Interviewer: The target is a bacterial HNH nuclease domain-containing protein: MIPVLSQPEPIDFSHRVRNAGQKFLEHTPRPTTKQWIRKEFWRKVLPDMRSAYNQVCAYCAQWIPHGTGNHSIDHFIPRAAQPALAYEWSNYRYVSSRFNSRKGLSTILDPFTLQHGAFVLDFSSFLIKANPDLAVEQKSLVWNTIDILKLNTDDDLVIERQTWTDDYLAGHITFQFLKKMAPFIAFELHRQGRLLES

The starting minibinder is: SDDDADMKGFSPEGKKKKRKFKRWLLAMKVTLERYEELATTDEQKEHAKSYKENTEKYEEMIKKLDPKSKQDFKDIEDLGKEIFATISR

Predicted starting complex, target first:
């Protein structure tokens, strides 16, 4: 995970999402899972989210393929906790759908307020670690985020970090391409002085 | 070469599974290091001790993995999933 600059709300967001959502919540202030069905108005702005965040997942910091990837909107504050935020652009994160179920109702670090260097990559194992220079409380928050999102226990994520890194180091892709497709890995290669000489 | 010797006698699918189990082991060792570093309460220390014992059992099972035993592959995978399920506790 790396910092993500929050993007501006679409001009027509109130018309497309907020107004309908607020009207629903006036009659159903704390919806059940069944009651949310057909009230998922945020789905209308999924293309806007994808464009605004350059198709990069906010949680794993990797590009999501259009045809073979499952992208979604995560409600950073869960709908069950604050139903009104289900219809607020500021509460949305553009993510691979695998992270929605993993996060659930848990609290994780927010990519929108994250500082660089909190998460570090070990290039010998491709495991993510809390930066050892963080205060103990901050390290715990980073480790909890790694655990909840399964950033080290999802073997596909570990292999994918290795593959991106190996393809760059083998010269198959440029650094600028890696930065577009896997910005966390690109940031960590630069920070650790592992860039190829150009 | 050490990786090739370690994979001797395994089918292509068996090699994939064994490599997955070894990556899981590395993830468990990172988690264990964190638990031992951050544990302060008796409950946290007991959890770290239990997690360490399970990680060592998992590592031993990988070392003794019979390339032809479907049961060995199942037992290792089941223990690995059980160990990962305890991380958020």
């Amino acid at each position: 995970m790396i910092p993500v600059l929050s993007q501006p709300e679409p001009i027509d967001f109130s018309h497309r999402v907020r107004n309908a959502g607020q009207k629903f919540l006036e009659h159903t202030p704390r919806p059940t899972t069944k009651q949310w069905i057909r009230k998922e108005f945020w789905r209308k702005v999924l293309p806007d989210m994808r464009s605004a965040y350059n198709q990069v997942c906010a949680y794993c910091a990797q590009w999501i393929p259009h045809g073979t990837g499952n992208h979604s909107i995560d409600h950073f504050i869960p709908r069950a906790a604050q139903p009104a935020l289900a219809y607020e652009w500021s509460n949305y994160r553009y993510v691979s759908s695998r992270f929605n179920s993993r996060k659930g109702l848990s609290t994780i670090l927010d990519p929108f307020t994250l500082q660089h260097g909190a998460f570090v990559l070990d290039f010998s194992s491709f495991l993510i670690k809390a930066n050892p220079d963080l205060a103990v409380e901050q390290k715990s928050l980073v480790w909890n985020t790694i655990d909840i999102l399964k950033l080290n226990t999802d073997d596909d994520l570990v292999i994918e970090r290795q593959t991106w890194t190996d393809d760059y180091l083998a010269g198959h892709i440029t650094f600028q391409f890696l930065k577009k497709m896997a910005p966390f890995i690109a940031f960590e290669l630069h920070r650790q002085g592992r860039l190829l000489e150009s | 070469s050490d990786d090739d010797a370690d994979m001797k006698g395994f089918s292509p699918e068996g090699k994939k599974k064994k490599r997955k189990f070894k990556r899981w082991l590395l993830a468990m060792k990172v988690t264990l290091e964190r638990y031992e570093e951050l544990a302060t309460t008796d409950e946290q220390k007991e959890h770290a001790k239990s997690y360490k014992e399970n990680t060592e059992k998992y590592e031993e099972m990988i070392k003794k993995l019979d390339p032809k035993s479907k049961q060995d592959f199942k037992d290792i995978e089941d223990l690995g999933k059980e160990i990962f399920a305890t991380i958020s506790r």

No binder here has been made or assayed; all structures and binding effects are predictions.

Take K18R+A27Y+V30D in the binder's second helix. K18 has no steady target contact, A27 rests against target N152, and V30 against target L127, K129 and W143. Is this mutant a predicted gain, loss or neutral for binding?

Designer: A predicted gain, and it becomes the baseline. Y27 reaches target W143, I146, N152 and T153, D30 forms a salt bridge with target K129, and R18 makes no steady contact. Binder W24 gains a hydrogen bond to the target's T153 backbone, while binder R23 leaves target I159. The broad ring and complementary charge plausibly help, but their effects cannot be separated.

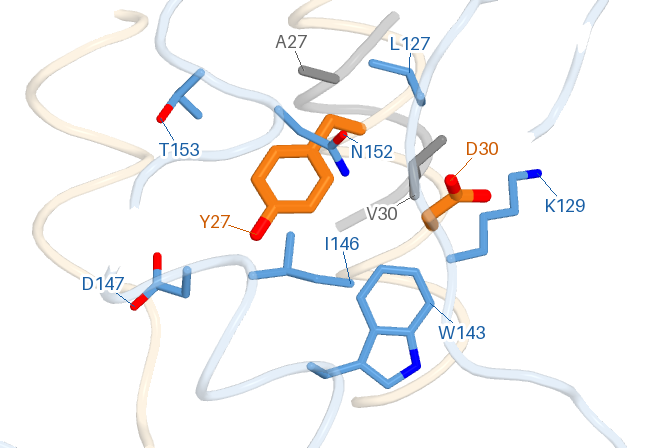
A27Y+V30D, with old side chains gray, new ones orange, and target residues including K129, W143 and N152 blue. In every panel, a dashed line is a polar contact in that particular model; only those that persist from model to model count as bonds in the text.

Interviewer: D30L+R34Y+L79F changes that aspartate, an arginine lying against target W143, and a fourth-helix leucine without steady target contact. Does it improve predicted binding?

Designer: No, a large predicted regression. No reliable bound arrangement emerges. Losing the charge pair with target K129 may contribute.

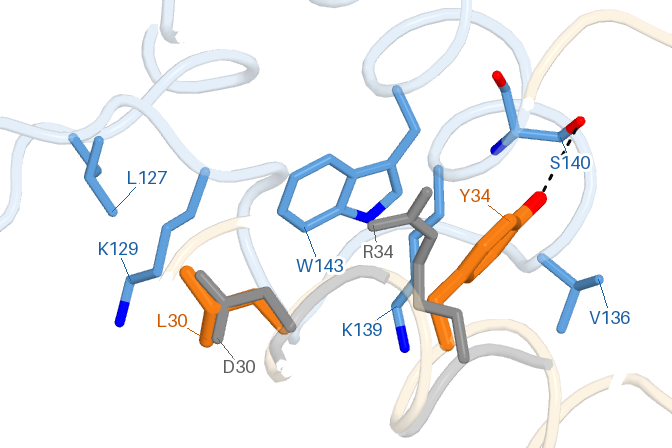
R34Y+D30L near target K129, K139 and W143.

Interviewer: Binder R23, in the second helix, forms a salt bridge with target D155. How does R23W affect the computed favourability of binding?

Designer: It drops sharply in the prediction, and the binder's placement becomes uncertain. Tryptophan is bulky and uncharged, so it probably cannot stand in for arginine beside that carboxylate.

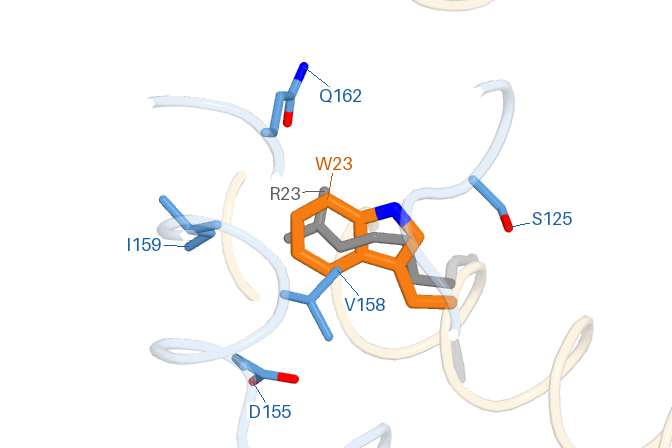
R23W near target D155, V158 and I159.

Interviewer: Binder D30 pairs with target K129, R34 meets target W143, and F84, in the fourth helix, meets target T153. Would D30N+R34N+F84I strengthen predicted binding?

Designer: No, it is expected to weaken greatly, with no dependable pose. Asparagine keeps roughly aspartate's shape without its charge, which might matter, though either other replacement could be responsible.

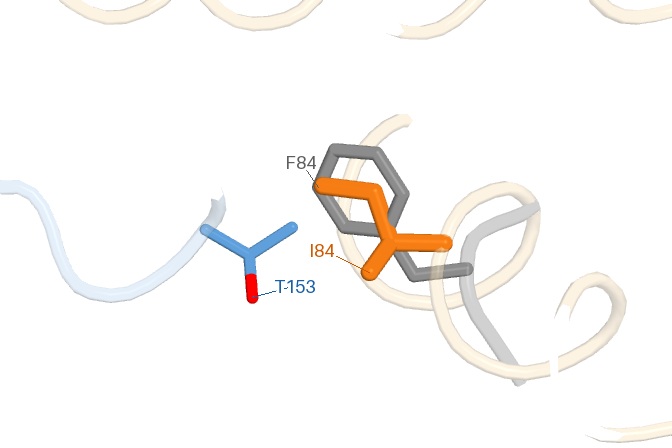
F84I near target T153, with the mutant laid onto the baseline's pose.

Interviewer: K20R+Y27R+D30V alters a second-helix lysine lying against target D155, the tyrosine spanning target W143 to T153, and the partner of target K129. Is it predicted to be favourable or unfavourable?

Designer: Strongly unfavourable, by prediction. The complex is too uncertain for reading contacts. I suspect the cost lies in giving up both the ring and the negative charge.

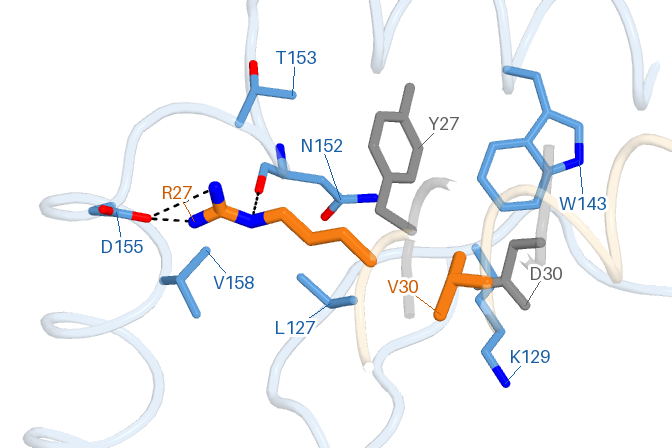
Y27R+D30V near target K129, W143, N152 and T153.

Interviewer: Binder E13 has no steady target contact, W24 bonds to the target's T153 backbone, and R34 leans on target W143. With E13D+W24N+R34F, does the modelled binder hold on differently?

Designer: Yes, its predicted hold loosens. D13 still lacks a steady contact, N24 only grazes target T153, and F34 meets target V136, K139, S140 and W143. Binder R23 and D30 add packing against target L127 and K129 respectively, and binder E37 pairs with target K139. Losing the tryptophan may outweigh these additions, but this mutant cannot establish that.

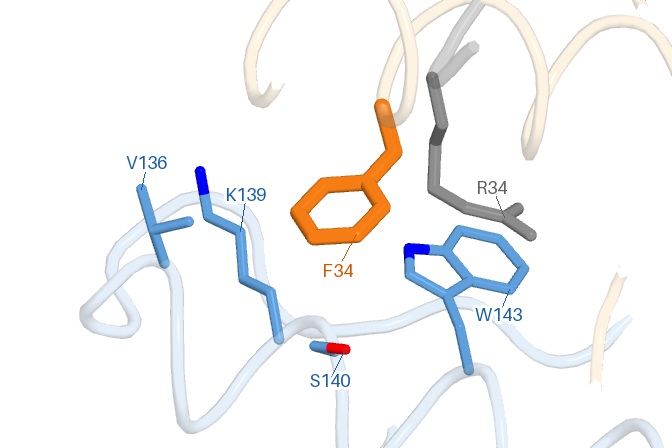
R34F near target V136, K139, S140 and W143.

Interviewer: R23H+R34F+S88P replaces the arginines at target D155 and W143, plus a loop serine that brushes target N144. Gain, loss or neutral?

Designer: A large predicted loss, without a trustworthy pose. Histidine is shorter than arginine and mostly neutral, so it probably fails to maintain the bridge to target D155.

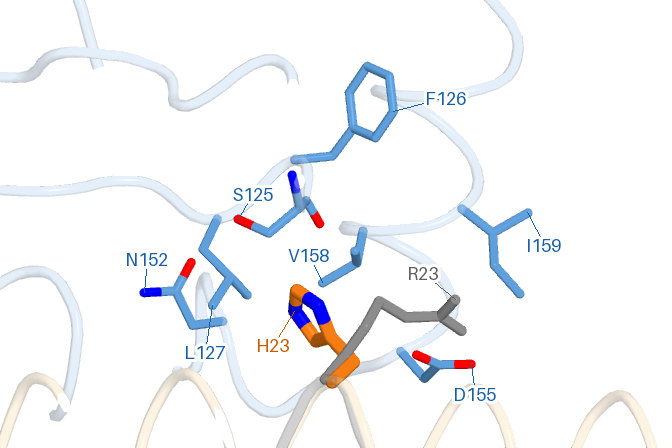
R23H near target D155, V158 and I159, with the mutant laid onto the baseline's pose.

Interviewer: R23Y+R34K+R89N changes the same arginines and the binder's terminal R89, which skims target N144 and I148. Is that an improvement?

Designer: No, predicted binding is far worse, and the placement is again unresolved. Every mutant replacing binder R23 fares badly, suggesting that its charge and reach matter, although only R23W isolates the position.

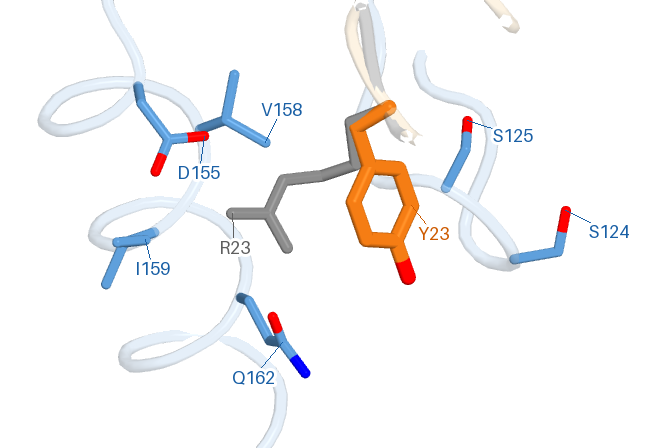
R23Y near target D155, V158 and I159, with the mutant superimposed on the baseline's pose.

Interviewer: Binder F84 touches target T153, A85 has no steady partner, and S88 brushes target N144. What does F84L+A85K+S88P do to the favourability of binding?

Designer: It is computed to go down. L84 still meets target T153, K85 finds no steady partner, and P88 grazes target N144 and D147. Binder W24 loses its hydrogen bond, perhaps because the helices sit a little differently.

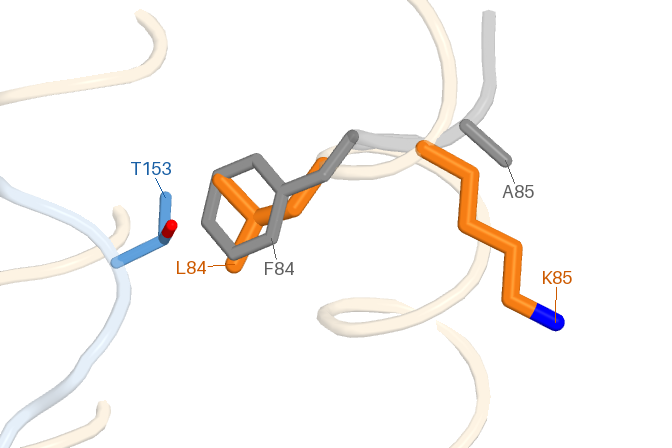
F84L+A85K near target T153.

Interviewer: Binder K20 rests against target D155. With K20R alone, would binding get stronger?

Designer: No, it is predicted to weaken. R20 keeps that packing and adds a salt bridge to target D155, but binder W24 loses its bond to the target backbone. An extra charge pair may not repay a disturbance nearby.

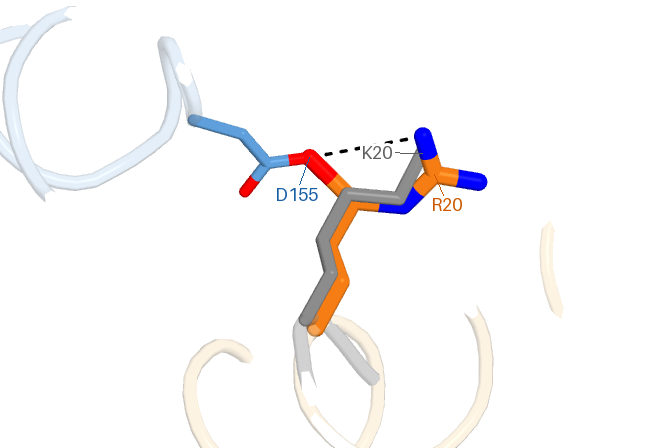
K20R beside target D155.

Interviewer: W24Y replaces the very residue bonding to the target's T153 backbone. Favourable or unfavourable?

Designer: Unfavourable for predicted binding. Y24 makes only glancing contact with target N152 and T153, and binder Y27 loses target I146. Tyrosine and asparagine can both donate hydrogen bonds, but apparently neither places its donor where tryptophan does.

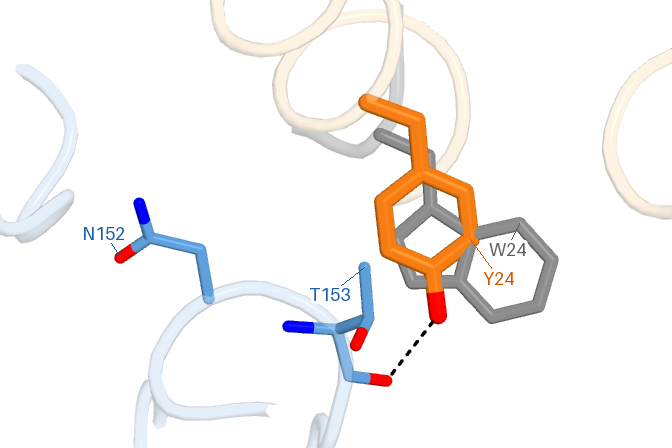
W24Y near target N152 and T153.

Interviewer: Binder R34 lies against target W143. If we swap in R34F by itself, does the hold change?

Designer: Yes, it is predicted to hold on far better, and this becomes the baseline. F34 nestles against V136, K139, S140 and W143 on a target helix. Packing also appears between binder W24 and target T153, binder D30 and target K129, and binder T31 and target W143.

Valine, tryptophan and lysine's hydrocarbon stem offer a greasy surface that likely suits a nonpolar ring. The earlier mutants containing R34F therefore probably suffer from their accompanying replacements.

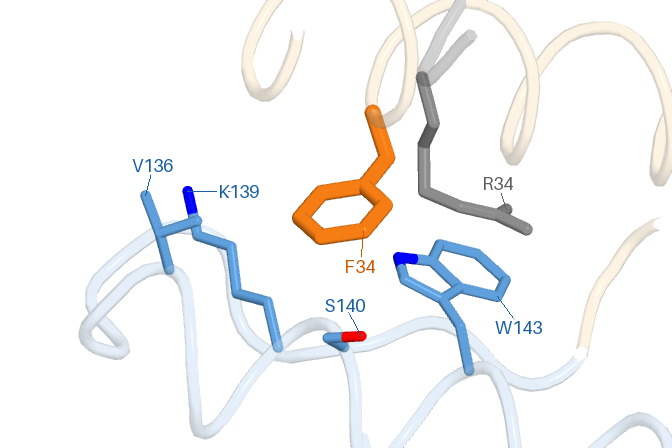
R34F beside target V136, K139, S140 and W143.

Interviewer: On that baseline, binder F84 still touches target T153. Is F84L a gain, loss or neutral?

Designer: A predicted loss. L84 keeps the contact, but binder W24 loses its hydrogen bond, as in the other mutant containing F84L. Phenylalanine may help support the local geometry.

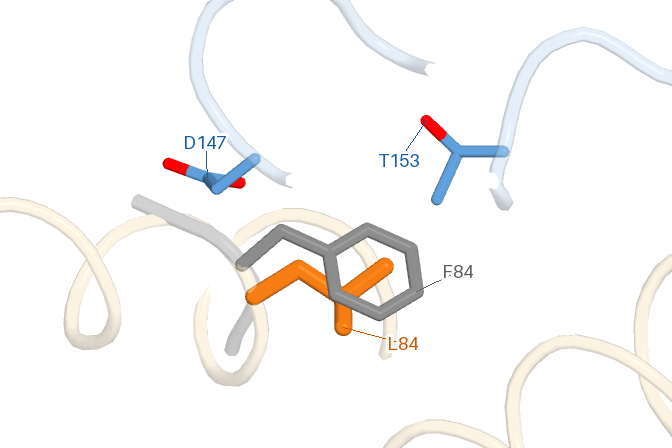
F84L near target D147 and T153.

Interviewer: Does F84M, at the same contact with target T153, improve binding?

Designer: No, a predicted regression. M84 retains the contact, and binder R23 adds one with target V158. The contacts do not explain this result, though a rigid ring may fit better than either aliphatic chain.

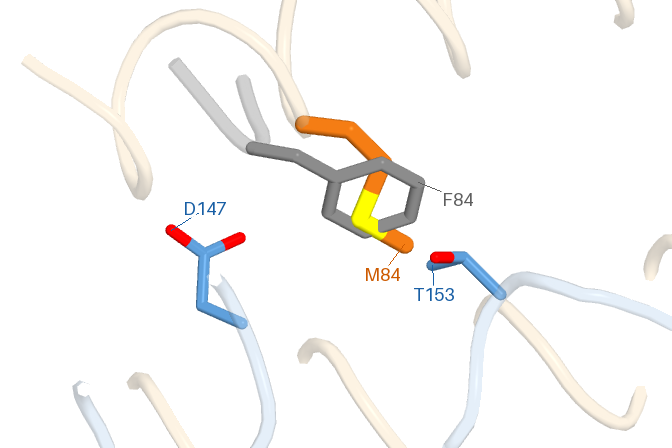
F84M near target D147 and T153.

Interviewer: In the baseline, binder K20 meets target D155, T31 meets target W143, and S88 now hydrogen-bonds to target D147. How does K20R+T31L+S88P affect the favourability of binding?

Designer: It goes up in the prediction, making this the baseline. R20 adds a salt bridge to target D155, L31 lies against target W143, and P88 gives up the hydrogen bond, merely brushing target N144. Binder R89 now pairs with target D147 and rests on target I148.

Leucine may suit the tryptophan surface, and proline may orient the tail. None earns individual credit, particularly as K20R alone is unfavourable on an earlier baseline.

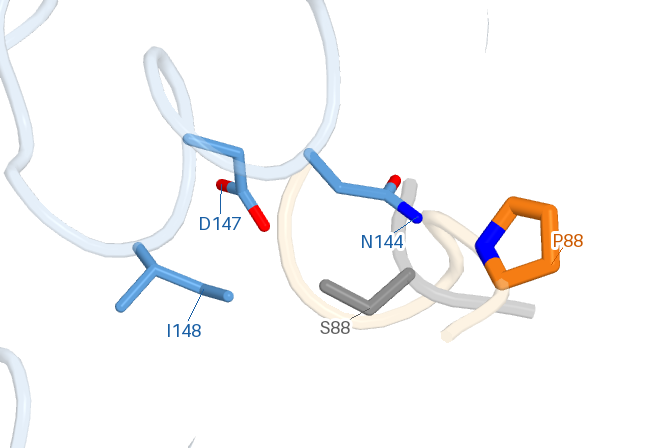
S88P near target N144, D147 and I148.

Interviewer: Binder F84 touches target T153, I87 in the tail touches target D147, and R89 engages target D147 and I148. Would F84M+I87A+R89F bind more strongly?

Designer: No, binding is expected to weaken. M84 still meets target T153, but neither A87 nor F89 keeps a steady contact. Losing the tail's packing and charge pair plausibly hurts, though F84M is already unfavourable alone.

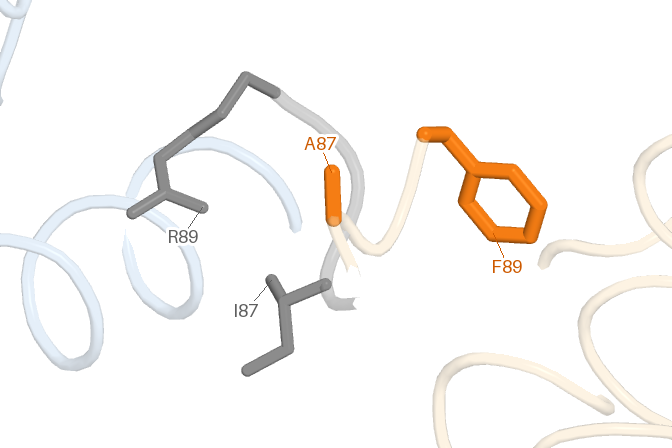
R89F+I87A, with the baseline laid onto the mutant's pose and no target residue close enough to draw.

Interviewer: Which design comes out best overall?

Designer: The one carrying K18R+K20R+A27Y+V30D+T31L+R34F+S88P, predicted to bind far better than the start, with a confidently modelled interface: SDDDADMKGFSPEGKKKRRRFKRWLLYMKDLLEFYEELATTDEQKEHAKSYKENTEKYEEMIKKLDPKSKQDFKDIEDLGKEIFATIPR

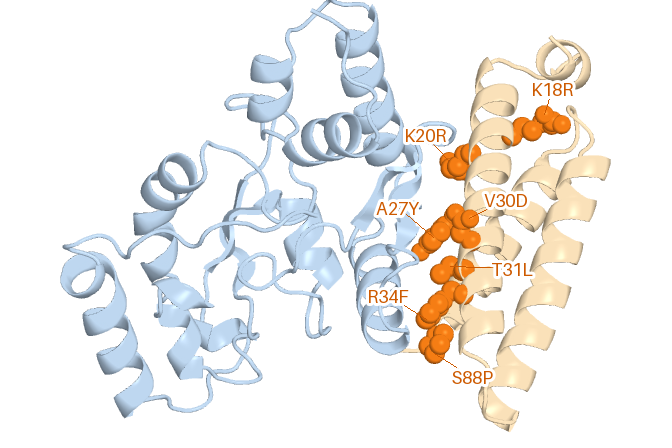
The whole final complex, with the target pale blue, the binder pale orange, and side chains differing from the start as orange spheres.

Interviewer: What does this target want from a binder?

Designer: The predictions favour a second helix that surrounds target W143 with aromatic and nonpolar side chains. Binder F34 has the clearest support, while Y27 and L31 arrive within combinations. Complementary charges flank them: binder R23 and R20 at target D155, D30 at target K129, and E37 at target K139. Binder W24 bonds to the target's T153 backbone, with F84 packed against that same residue, and the tail's I87 and R89 engage target D147.

The predictions disfavour trading binder R23 for a ring, shrinking W24, or making F84 aliphatic. Combinations that remove binder Y27, the charge on D30 or the tail's contacts also fare worse. Added contacts are no guarantee of better predicted binding, especially when W24 loses its hydrogen bond in exchange.